# Nanobody substitutions against a Lentibacillus YjcQ family protein

The target is a YjcQ family protein from Lentibacillus.

Target sequence: MGFSRRKLRYSIIKEFDKGERPTHETFGVNQEDYVKFLRELQDDGYITGITFTKTSLLGRPRPTPLGEKYVDENSPLARSYRTAKELRDWIRL

Starting nanobody, numbered sequentially along the chain: EVQLVESGGGVVQPGGSLRLSCVASRIISNGYVMAWYRQTPGNQRDWLATIHSDGSTNYADSVKGRFTVSRDNAKNTVYLQMNSLRPEDTALYYCRDPDNDYWGQGTLVTVSS

Computed backbone of the complex, before any changes:
């Protein structure tokens, strides 16, 4: 709940750009918030490739050109962490 | 902290046009993102459109070609031009700052037959 939406956006797009398939646990957020945030990212045009069903997320998420630009412009936001715990702490502050 | 104030709602006939405004209470740098949503009674807020800092836009399929979002950075204002309005566009319209999750109070649009 107390997370930076900009930092979470950066982190999710970065993971998808690497071809990773993170979960809500990767970022230390609850599942409902994570799914809602993914929908917002796709609506806003940062990512594509997700089909949202009642029970699951289908497809292969990936950045759009806008998402890639966002990561490039915001790369200083993510330099301070090396572990999953540090990432989760960074997103929350 | 930013306060968002929507205006420009009203009553219009089907096929008509309206232009909504969303004014931010403080000067926002060229790097902000703004979105429009709408809500009908008993339903969740539906995303309509997003405008990014570089001027790029994304639209929901239901409004593509009829609605246009634009921005005047000097006035800290985002606009939603709504054309070819239909009765199903009747809703409370909100602007949102997605970075900080701030919402305006909403402005009512009624499209009456």
């Amino acid at each position: 709940m107390g997370f930076s939406r900009r930092k979470l956006r950066y982190s999710i797009i970065k993971e998808f750009d690497k071809g990773e398939r993170p979960t809500h646990e990767t970022f230390g957020v609850n599942q409902e918030d994570y799914v809602k945030f993914l929908r917002e990212l796709q609506d806003d045009g940062y990512i594509t490739g997700i089909t949202f069903t009642k029970t699951s997320l289908l497809g292969r998420p990936r950045p759009t050109p806008l998402g890639e630009k966002y990561v490039d412009e915001n790369s200083p936001l993510a330099r301070s962490y090396r572990t999953a715990k540090e990432l989760r702490d960074w997103i929350r502050l | 902290e930013v306060q968002l104030v929507e205006s420009g709602g009203g009553v219009v006939q089907p096929g008509g046009s309206l232009r909504l405004s969303c004014v931010a209470s403080r000067i926002i740098s060229n790097g902000y993102v703004m979105a429009w949503y709408r809500q009908t009674p008993g339903n969740q807020r539906d995303w309509l459109a997003t405008i990014h800092s570089d001027g790029s836009t994304n639209y929901a399929d239901s409004v593509k070609g009829r609605f246009t979002v634009s921005r005047d950075n000097a006035k800290n204002t985002v606009y939603l031009q709504m054309n070819s309005l239909r009765p199903e566009d009747t809703a409370l319209y909100y602007c949102r700052d997605p970075d900080n999750d701030y919402w305006g109070q909403g402005t009512l649009v009624t499209v009456s037959s």

All structures and binding outcomes here come from prediction, and none from measurement.

## CDR2 and CDR3 at the target's charged helices

The first mutant is N58D+D101R, with the starting nanobody as the reference. In the binder, N58 of CDR2 hydrogen-bonds to the backbone of target D43, and D101 of CDR3 rests against target R5. Assessed for binding, the mutant is predicted to hold the target far less strongly than the reference. The model cannot place it reliably. Each substitution brings like charges together, a plausible cause.

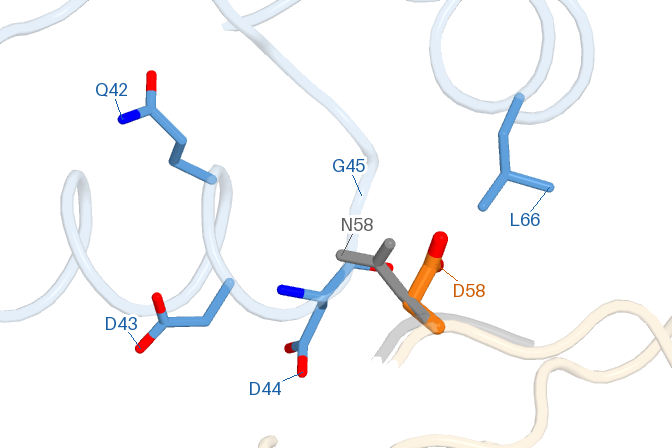
N58D overlaid on the reference pose near target D43 and D44, with the old side chain gray, the new one orange and target residues blue. In every panel, a dashed line is a polar contact in that particular model; the description keeps to bonds found in a majority of the models.

D99Q+D101Y changes two CDR3 aspartates: D99, which lies against target R6 and forms salt bridges with R6 and R9, and D101, beside target R5. With these substitutions, predicted binding weakens sharply. No dependable complex emerges, perhaps because neutral side chains cannot balance this cluster of arginines.

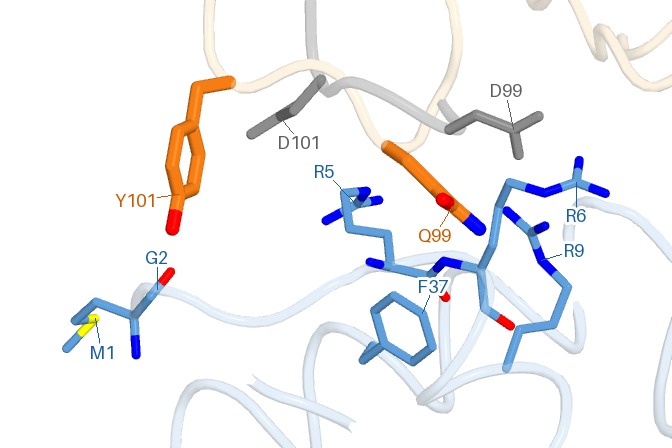
D99Q+D101Y overlaid on the reference pose by target R5, R6 and R9.

T50N+D99K alters the same arginine-binding aspartate along with CDR2's T50, which touches and hydrogen-bonds to target D44. It behaves in the model as a severely compromised binder. Its position on the target is uncertain. Lysine facing R6 and R9 is likely to be repelled, though asparagine could also disturb the fit at D44.

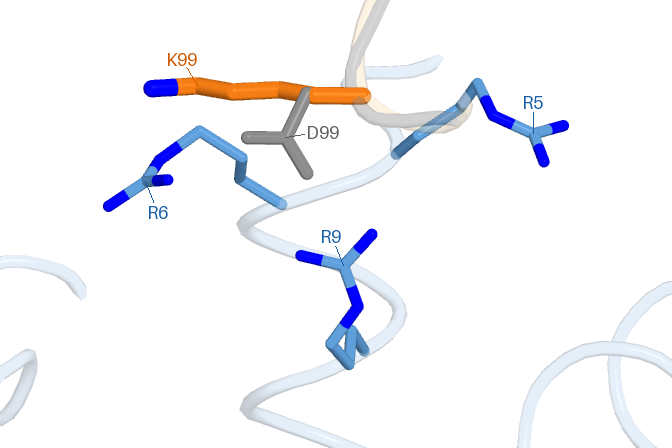
D99K overlaid on the reference pose by target R5, R6 and R9.

T50R+N100W replaces the threonine at target D44 and a CDR3 asparagine with no lasting target contact. By the model's reckoning, this is a much weaker binder than the reference. It has no well-defined binding mode. Arginine complements D44 in charge, but either new side chain may be too large for its site.

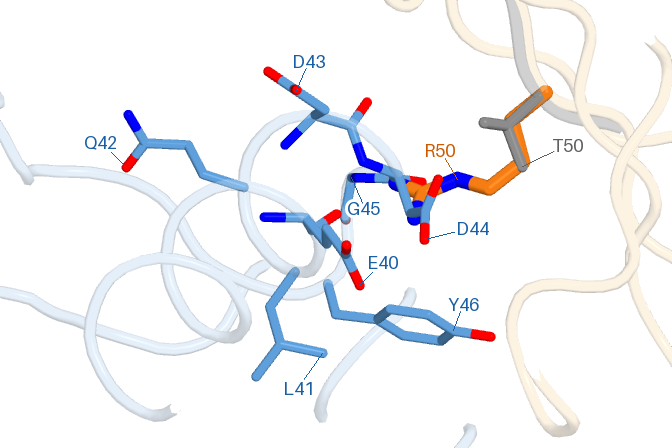
T50R overlaid on the reference pose among target E40, D43, D44 and Y46.

In R96E+D99E, the binder's R96 starts out salt-bridged to target E40 and close to the like charge of target R5, while D99 pairs with target R6 and R9. The model expects binding to fall steeply. It settles on no arrangement of the chains. E96 may repel E40, and E99, though still acidic, may be too long for the original geometry.

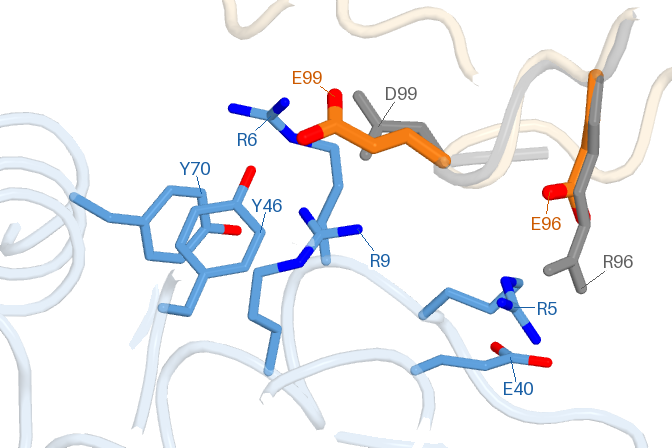
R96E+D99E overlaid on the reference pose near target R5, R6, R9 and E40.

H52Y+N58G lies wholly in CDR2. H52 nestles against target D44, Y46 and L66, hydrogen-bonding to Y46 and the D44 backbone, and N58 bonds to the target's D43 backbone. This mutant should bind far less avidly than the reference. Its placement is unreliable. Tyrosine probably cannot reproduce the bonds of histidine's ring nitrogens, and glycine has no side chain to reach D43.

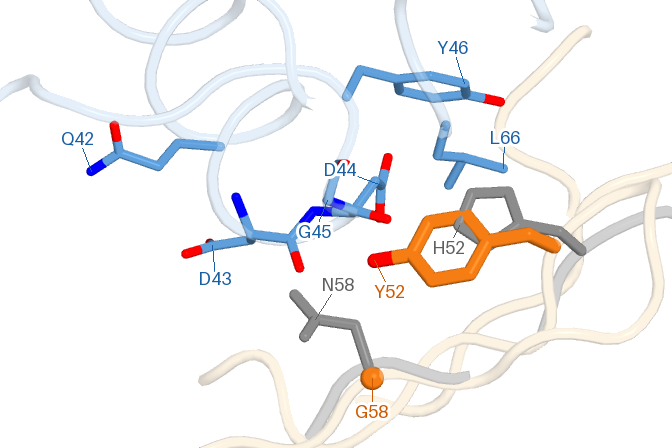
H52Y+N58G overlaid on the reference pose by target D43, D44, Y46 and L66.

## CDR1 and CDR3

N30S+Y32E changes two CDR1 residues, neither in consistent contact with the target. When binding is assessed, the prediction is that it binds more strongly, and it becomes the reference. The new residues make no consistent contact either, and the binder's H52 stops resting against target D44. The contacts do not explain the gain, nor can it be assigned to either substitution.

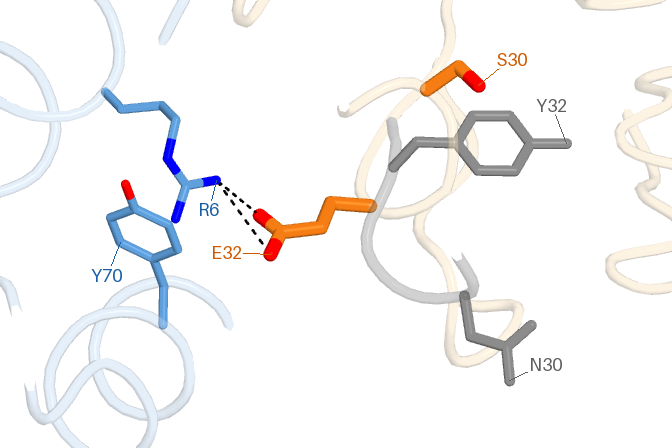
N30S+Y32E with target R6 and Y70.

D99E+D101L lengthens the binder's partner for target R6 and R9 and replaces the aspartate against target R5 with a hydrophobic residue. Once both are introduced, binding is expected to weaken greatly. The model finds no convincing complex. Keeping a negative charge at 99 is not sufficient here, although the leucine could be responsible.

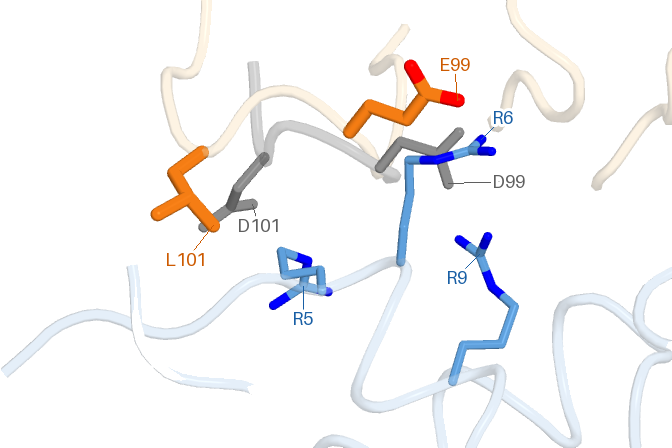
D99E+D101L overlaid on the reference pose by target R5, R6 and R9.

V33A+P98K combines CDR1's V33, which grazes target R9 and Y46, with CDR3's P98, whose backbone hydrogen-bonds to target R5. The mutant behaves as an improved binder in the prediction and becomes the reference. A33 only brushes Y46. K98 makes backbone hydrogen bonds to R5 and R9, forms salt bridges with target E40 and D44, and lies against D44, as the binder's H52 does once more. The salt bridges probably outweigh the lysine's closeness to R5, though alanine may contribute too.

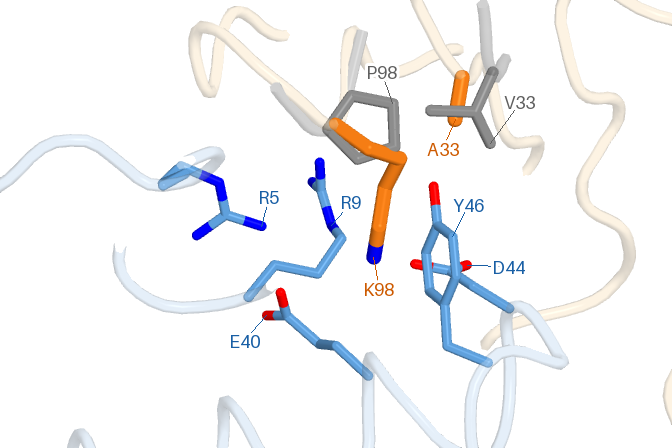
V33A+P98K with target R5, R9, E40, D44 and Y46.

## Around target D44, L66 and the arginine cluster

T50H+D101V replaces the binder's hydrogen-bonding threonine at target D44 and its aspartate against target R5. The model rates it a far weaker binder than the reference. No trustworthy placement results. A ring may crowd D44, and valine offers R5 no countercharge.

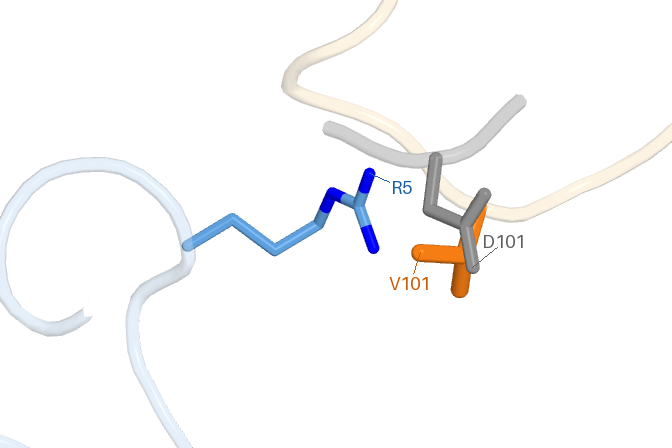
D101V overlaid on the reference pose beside target R5.

T50G+S56R removes that threonine's side chain and enlarges CDR2's S56, which only skims target L66. Here the model expects binding to drop a long way. The complex is left unresolved. Glycine cannot supply a hydroxyl to D44, and arginine is an awkward neighbor for leucine. With smaller and larger replacements alike faring badly, position 50 may need threonine's particular fit, but each comes with a second substitution.

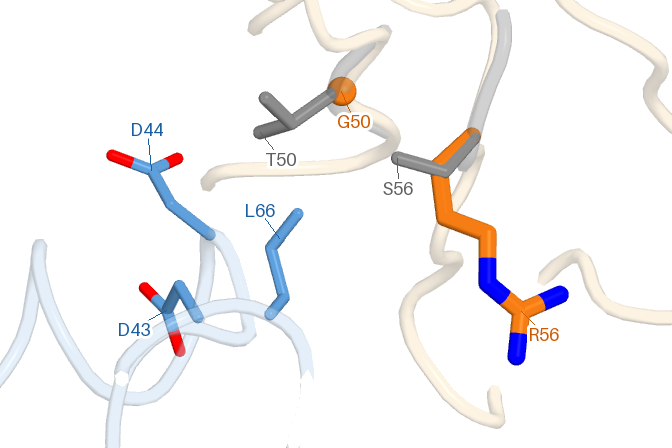
T50G+S56R overlaid on the reference pose near target D43, D44 and L66.

S56T alone adds a methyl group to the serine at the edge of target L66. This mutant should bind about as avidly as the reference, which stays unchanged. T56 does settle against L66, but the added nonpolar contact seems too small to matter.

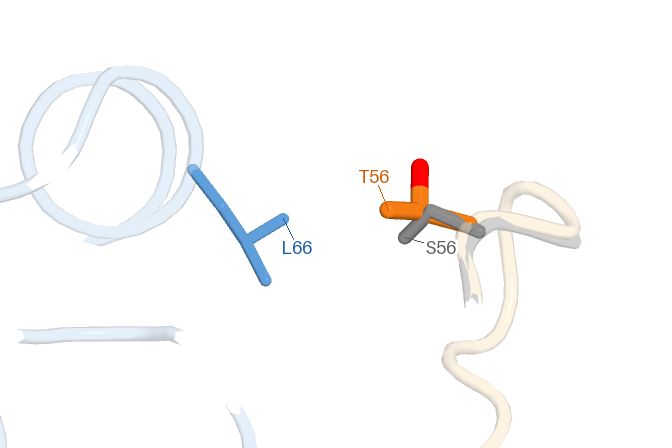
S56T beside target L66.

N58S+R96N changes the binder's link to the target's D43 backbone and its salt bridge to target E40. In the computed assessment, it binds much less strongly than the reference. Where it would sit is unclear. Serine may be too short to reach D43, and asparagine, while relieving the like-charge encounter with target R5, cannot form a salt bridge.

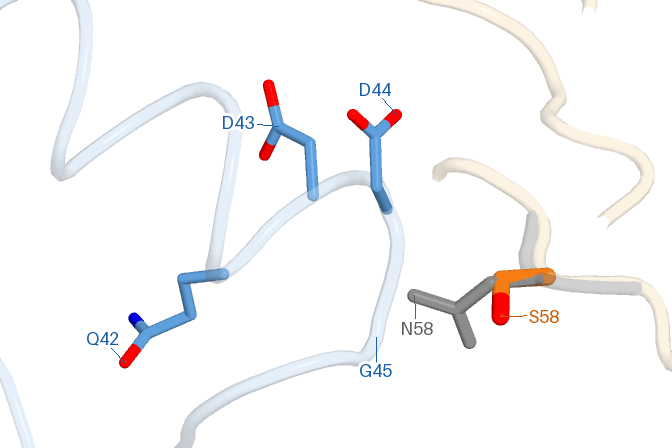
N58S overlaid on the reference pose by target Q42, D43, D44 and G45.

D99S changes only the binder aspartate that pairs with target R6 and R9. If it is introduced, predicted binding weakens drastically. The model loses confidence in the complex. This single substitution shows that D99 matters in its own right, probably through its salt bridges. The glutamine and lysine results fit that reading, and the paired glutamate results leave open whether length matters too.

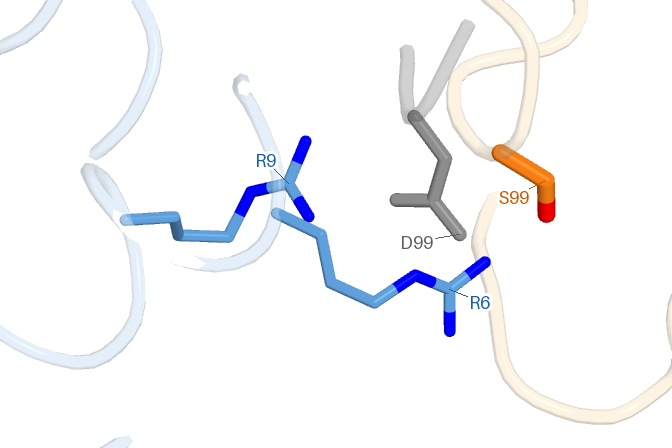
D99S with target R6 and R9.

H52F+K98L puts hydrophobic residues at two polar binder positions. H52 hydrogen-bonds to target Y46 and the D44 backbone, and K98 bridges target E40 and D44. In the model it acts as a badly compromised binder. No credible binding mode appears. Neither new side chain can make those polar interactions, so either could account for the loss.

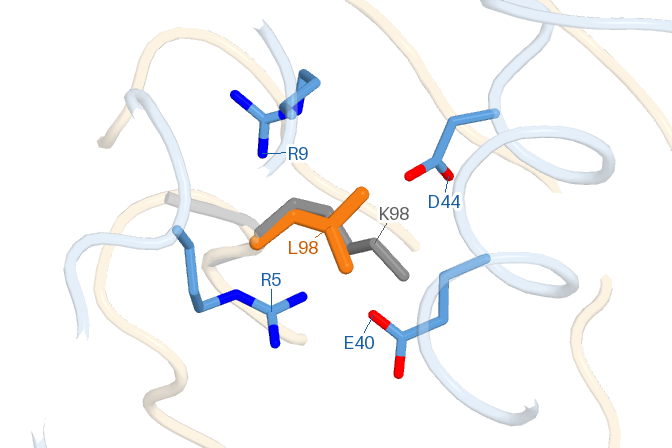
K98L overlaid on the reference pose among target R5, R9, E40 and D44.

D54E+N58R lengthens two CDR2 residues: D54, salt-bridged to target K69, and N58, bonded to the target's D43 backbone. By the model's estimate, it is a considerably weaker binder than the reference. It cannot be positioned with any certainty. Both charges look suitable, so reach and shape may be the problem. The acidic, basic and small replacements at 58 all fare poorly, though none is tested alone.

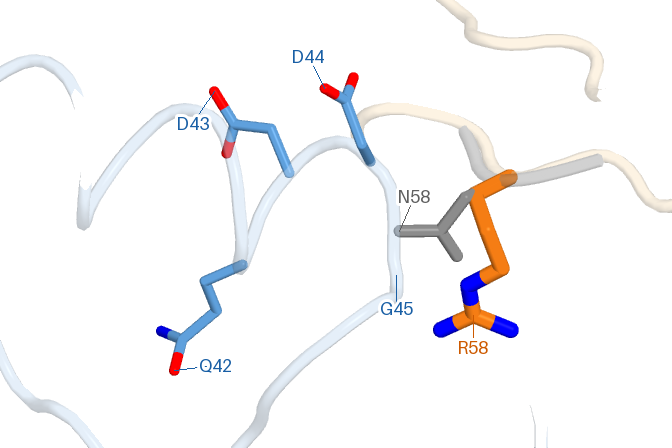
N58R overlaid on the reference pose by target Q42, D43, D44 and G45.

## The loops facing target R5 and R6

G31L adds a side chain to a CDR1 glycine that lightly touches target R6. The model expects binding to rise, and the mutant becomes the reference. L31 itself still only brushes R6, but its neighbor E32 now hydrogen-bonds to target Y46 and lies against target Y46 and Y70. The binder's K98 no longer rests on target D44, though their salt bridge remains. Replacing flexible glycine may favor a loop shape that presents E32 to the tyrosines.

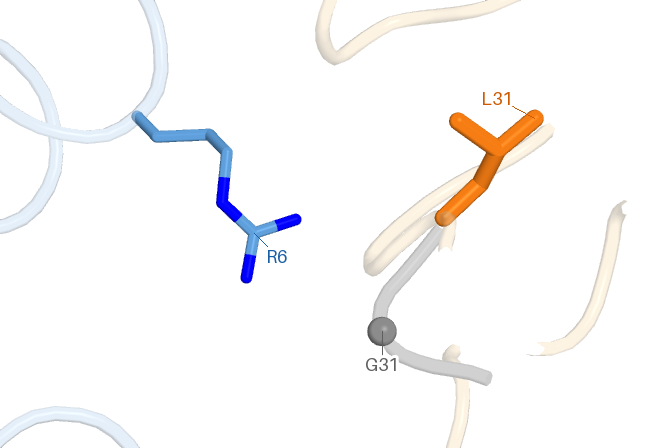
G31L beside target R6.

K98P restores the binder's original proline in place of the lysine that bridges target E40 and D44 and bonds through its backbone to target R5. The mutant should bind far less avidly than the reference. The model offers no reliable complex. This supports a real role for the lysine, presumably through its charge. Since the starting nanobody accommodates proline, the severity may depend on the altered CDR1.

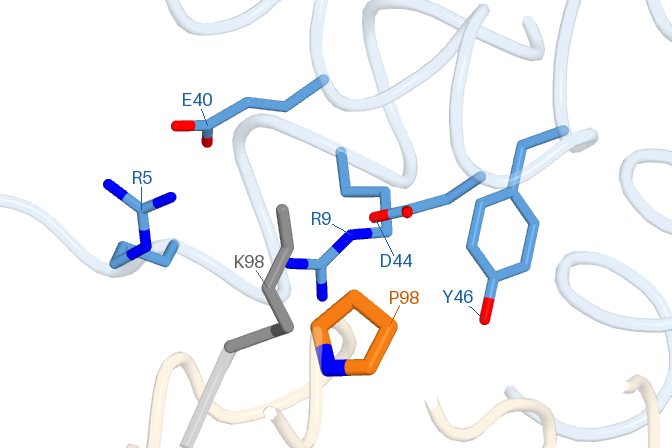
K98P with target R5, R9, E40, D44 and Y46.

S30W+S56T changes two peripheral binder serines, S30 now just reaching target R6 and S56 grazing target L66. Its binding is predicted to be far weaker than that of the reference. Its docking is poorly defined. S56T alone is neutral in an earlier reference, so the bulky tryptophan is the likelier cause, perhaps by distorting CDR1.

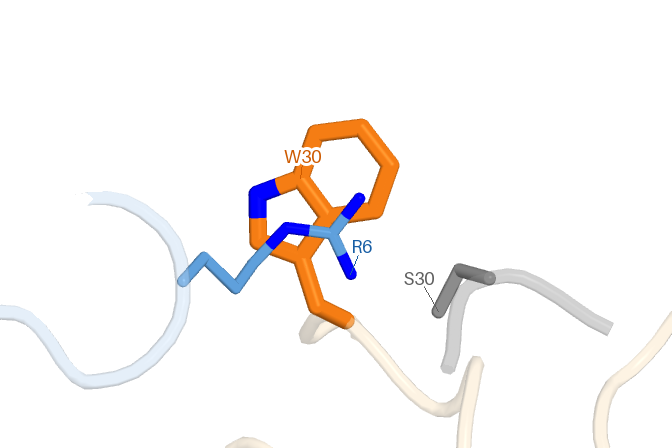
S30W overlaid on the reference pose beside target R6.

## What the target wants from a binder

The best design carries N30S+G31L+Y32E+V33A+P98K. Its interface is modelled with confidence, and it is predicted to bind far better than the starting nanobody.

Final sequence: EVQLVESGGGVVQPGGSLRLSCVASRIISSLEAMAWYRQTPGNQRDWLATIHSDGSTNYADSVKGRFTVSRDNAKNTVYLQMNSLRPEDTALYYCRDKDNDYWGQGTLVTVSS

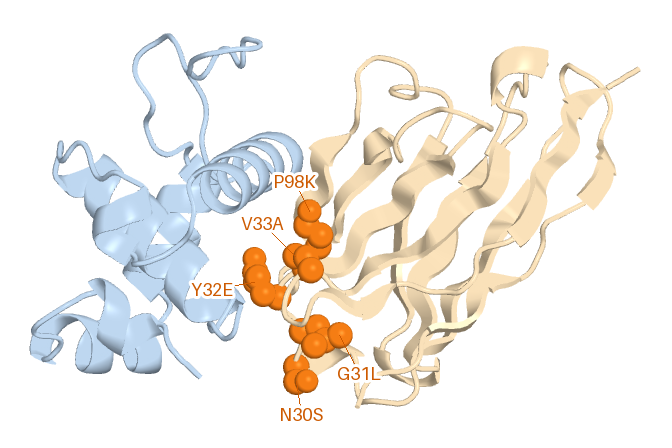
The whole final complex, with the target pale blue, the binder pale orange and side chains that differ from the start as orange spheres.

The predictions favor a CDR3 that answers both of the target's charged patches. Binder D99 supplies an acid for target R6 and R9, and binder K98 a base for target E40 and D44. These have the firmest support, since replacing either alone causes a large predicted loss. Binder R96 adds a positive charge at E40, and D101 a negative one beside target R5.

In CDR2, the predictions favor the original, compact polar side chains: T50 for target D44, H52 for target Y46 and the D44 backbone, N58 for the target's D43 backbone and acidic D54 for target K69. Framework W47 also lies against D43 but is untested. The evidence for these CDR2 residues, as for R96 and D101, comes only from paired substitutions. Binder position 56, by target L66, can take serine or threonine.

CDR1 is where most of the accepted substitutions fall. The favored loop has small residues at 30 and 33, leucine at 31, and glutamate at 32 against target Y46 and Y70, with only the leucine tested alone. The predictions argue against removing or reversing CDR3's charges, resizing CDR2's hydrogen-bonding side chains and, more tentatively, adding bulk at binder position 30.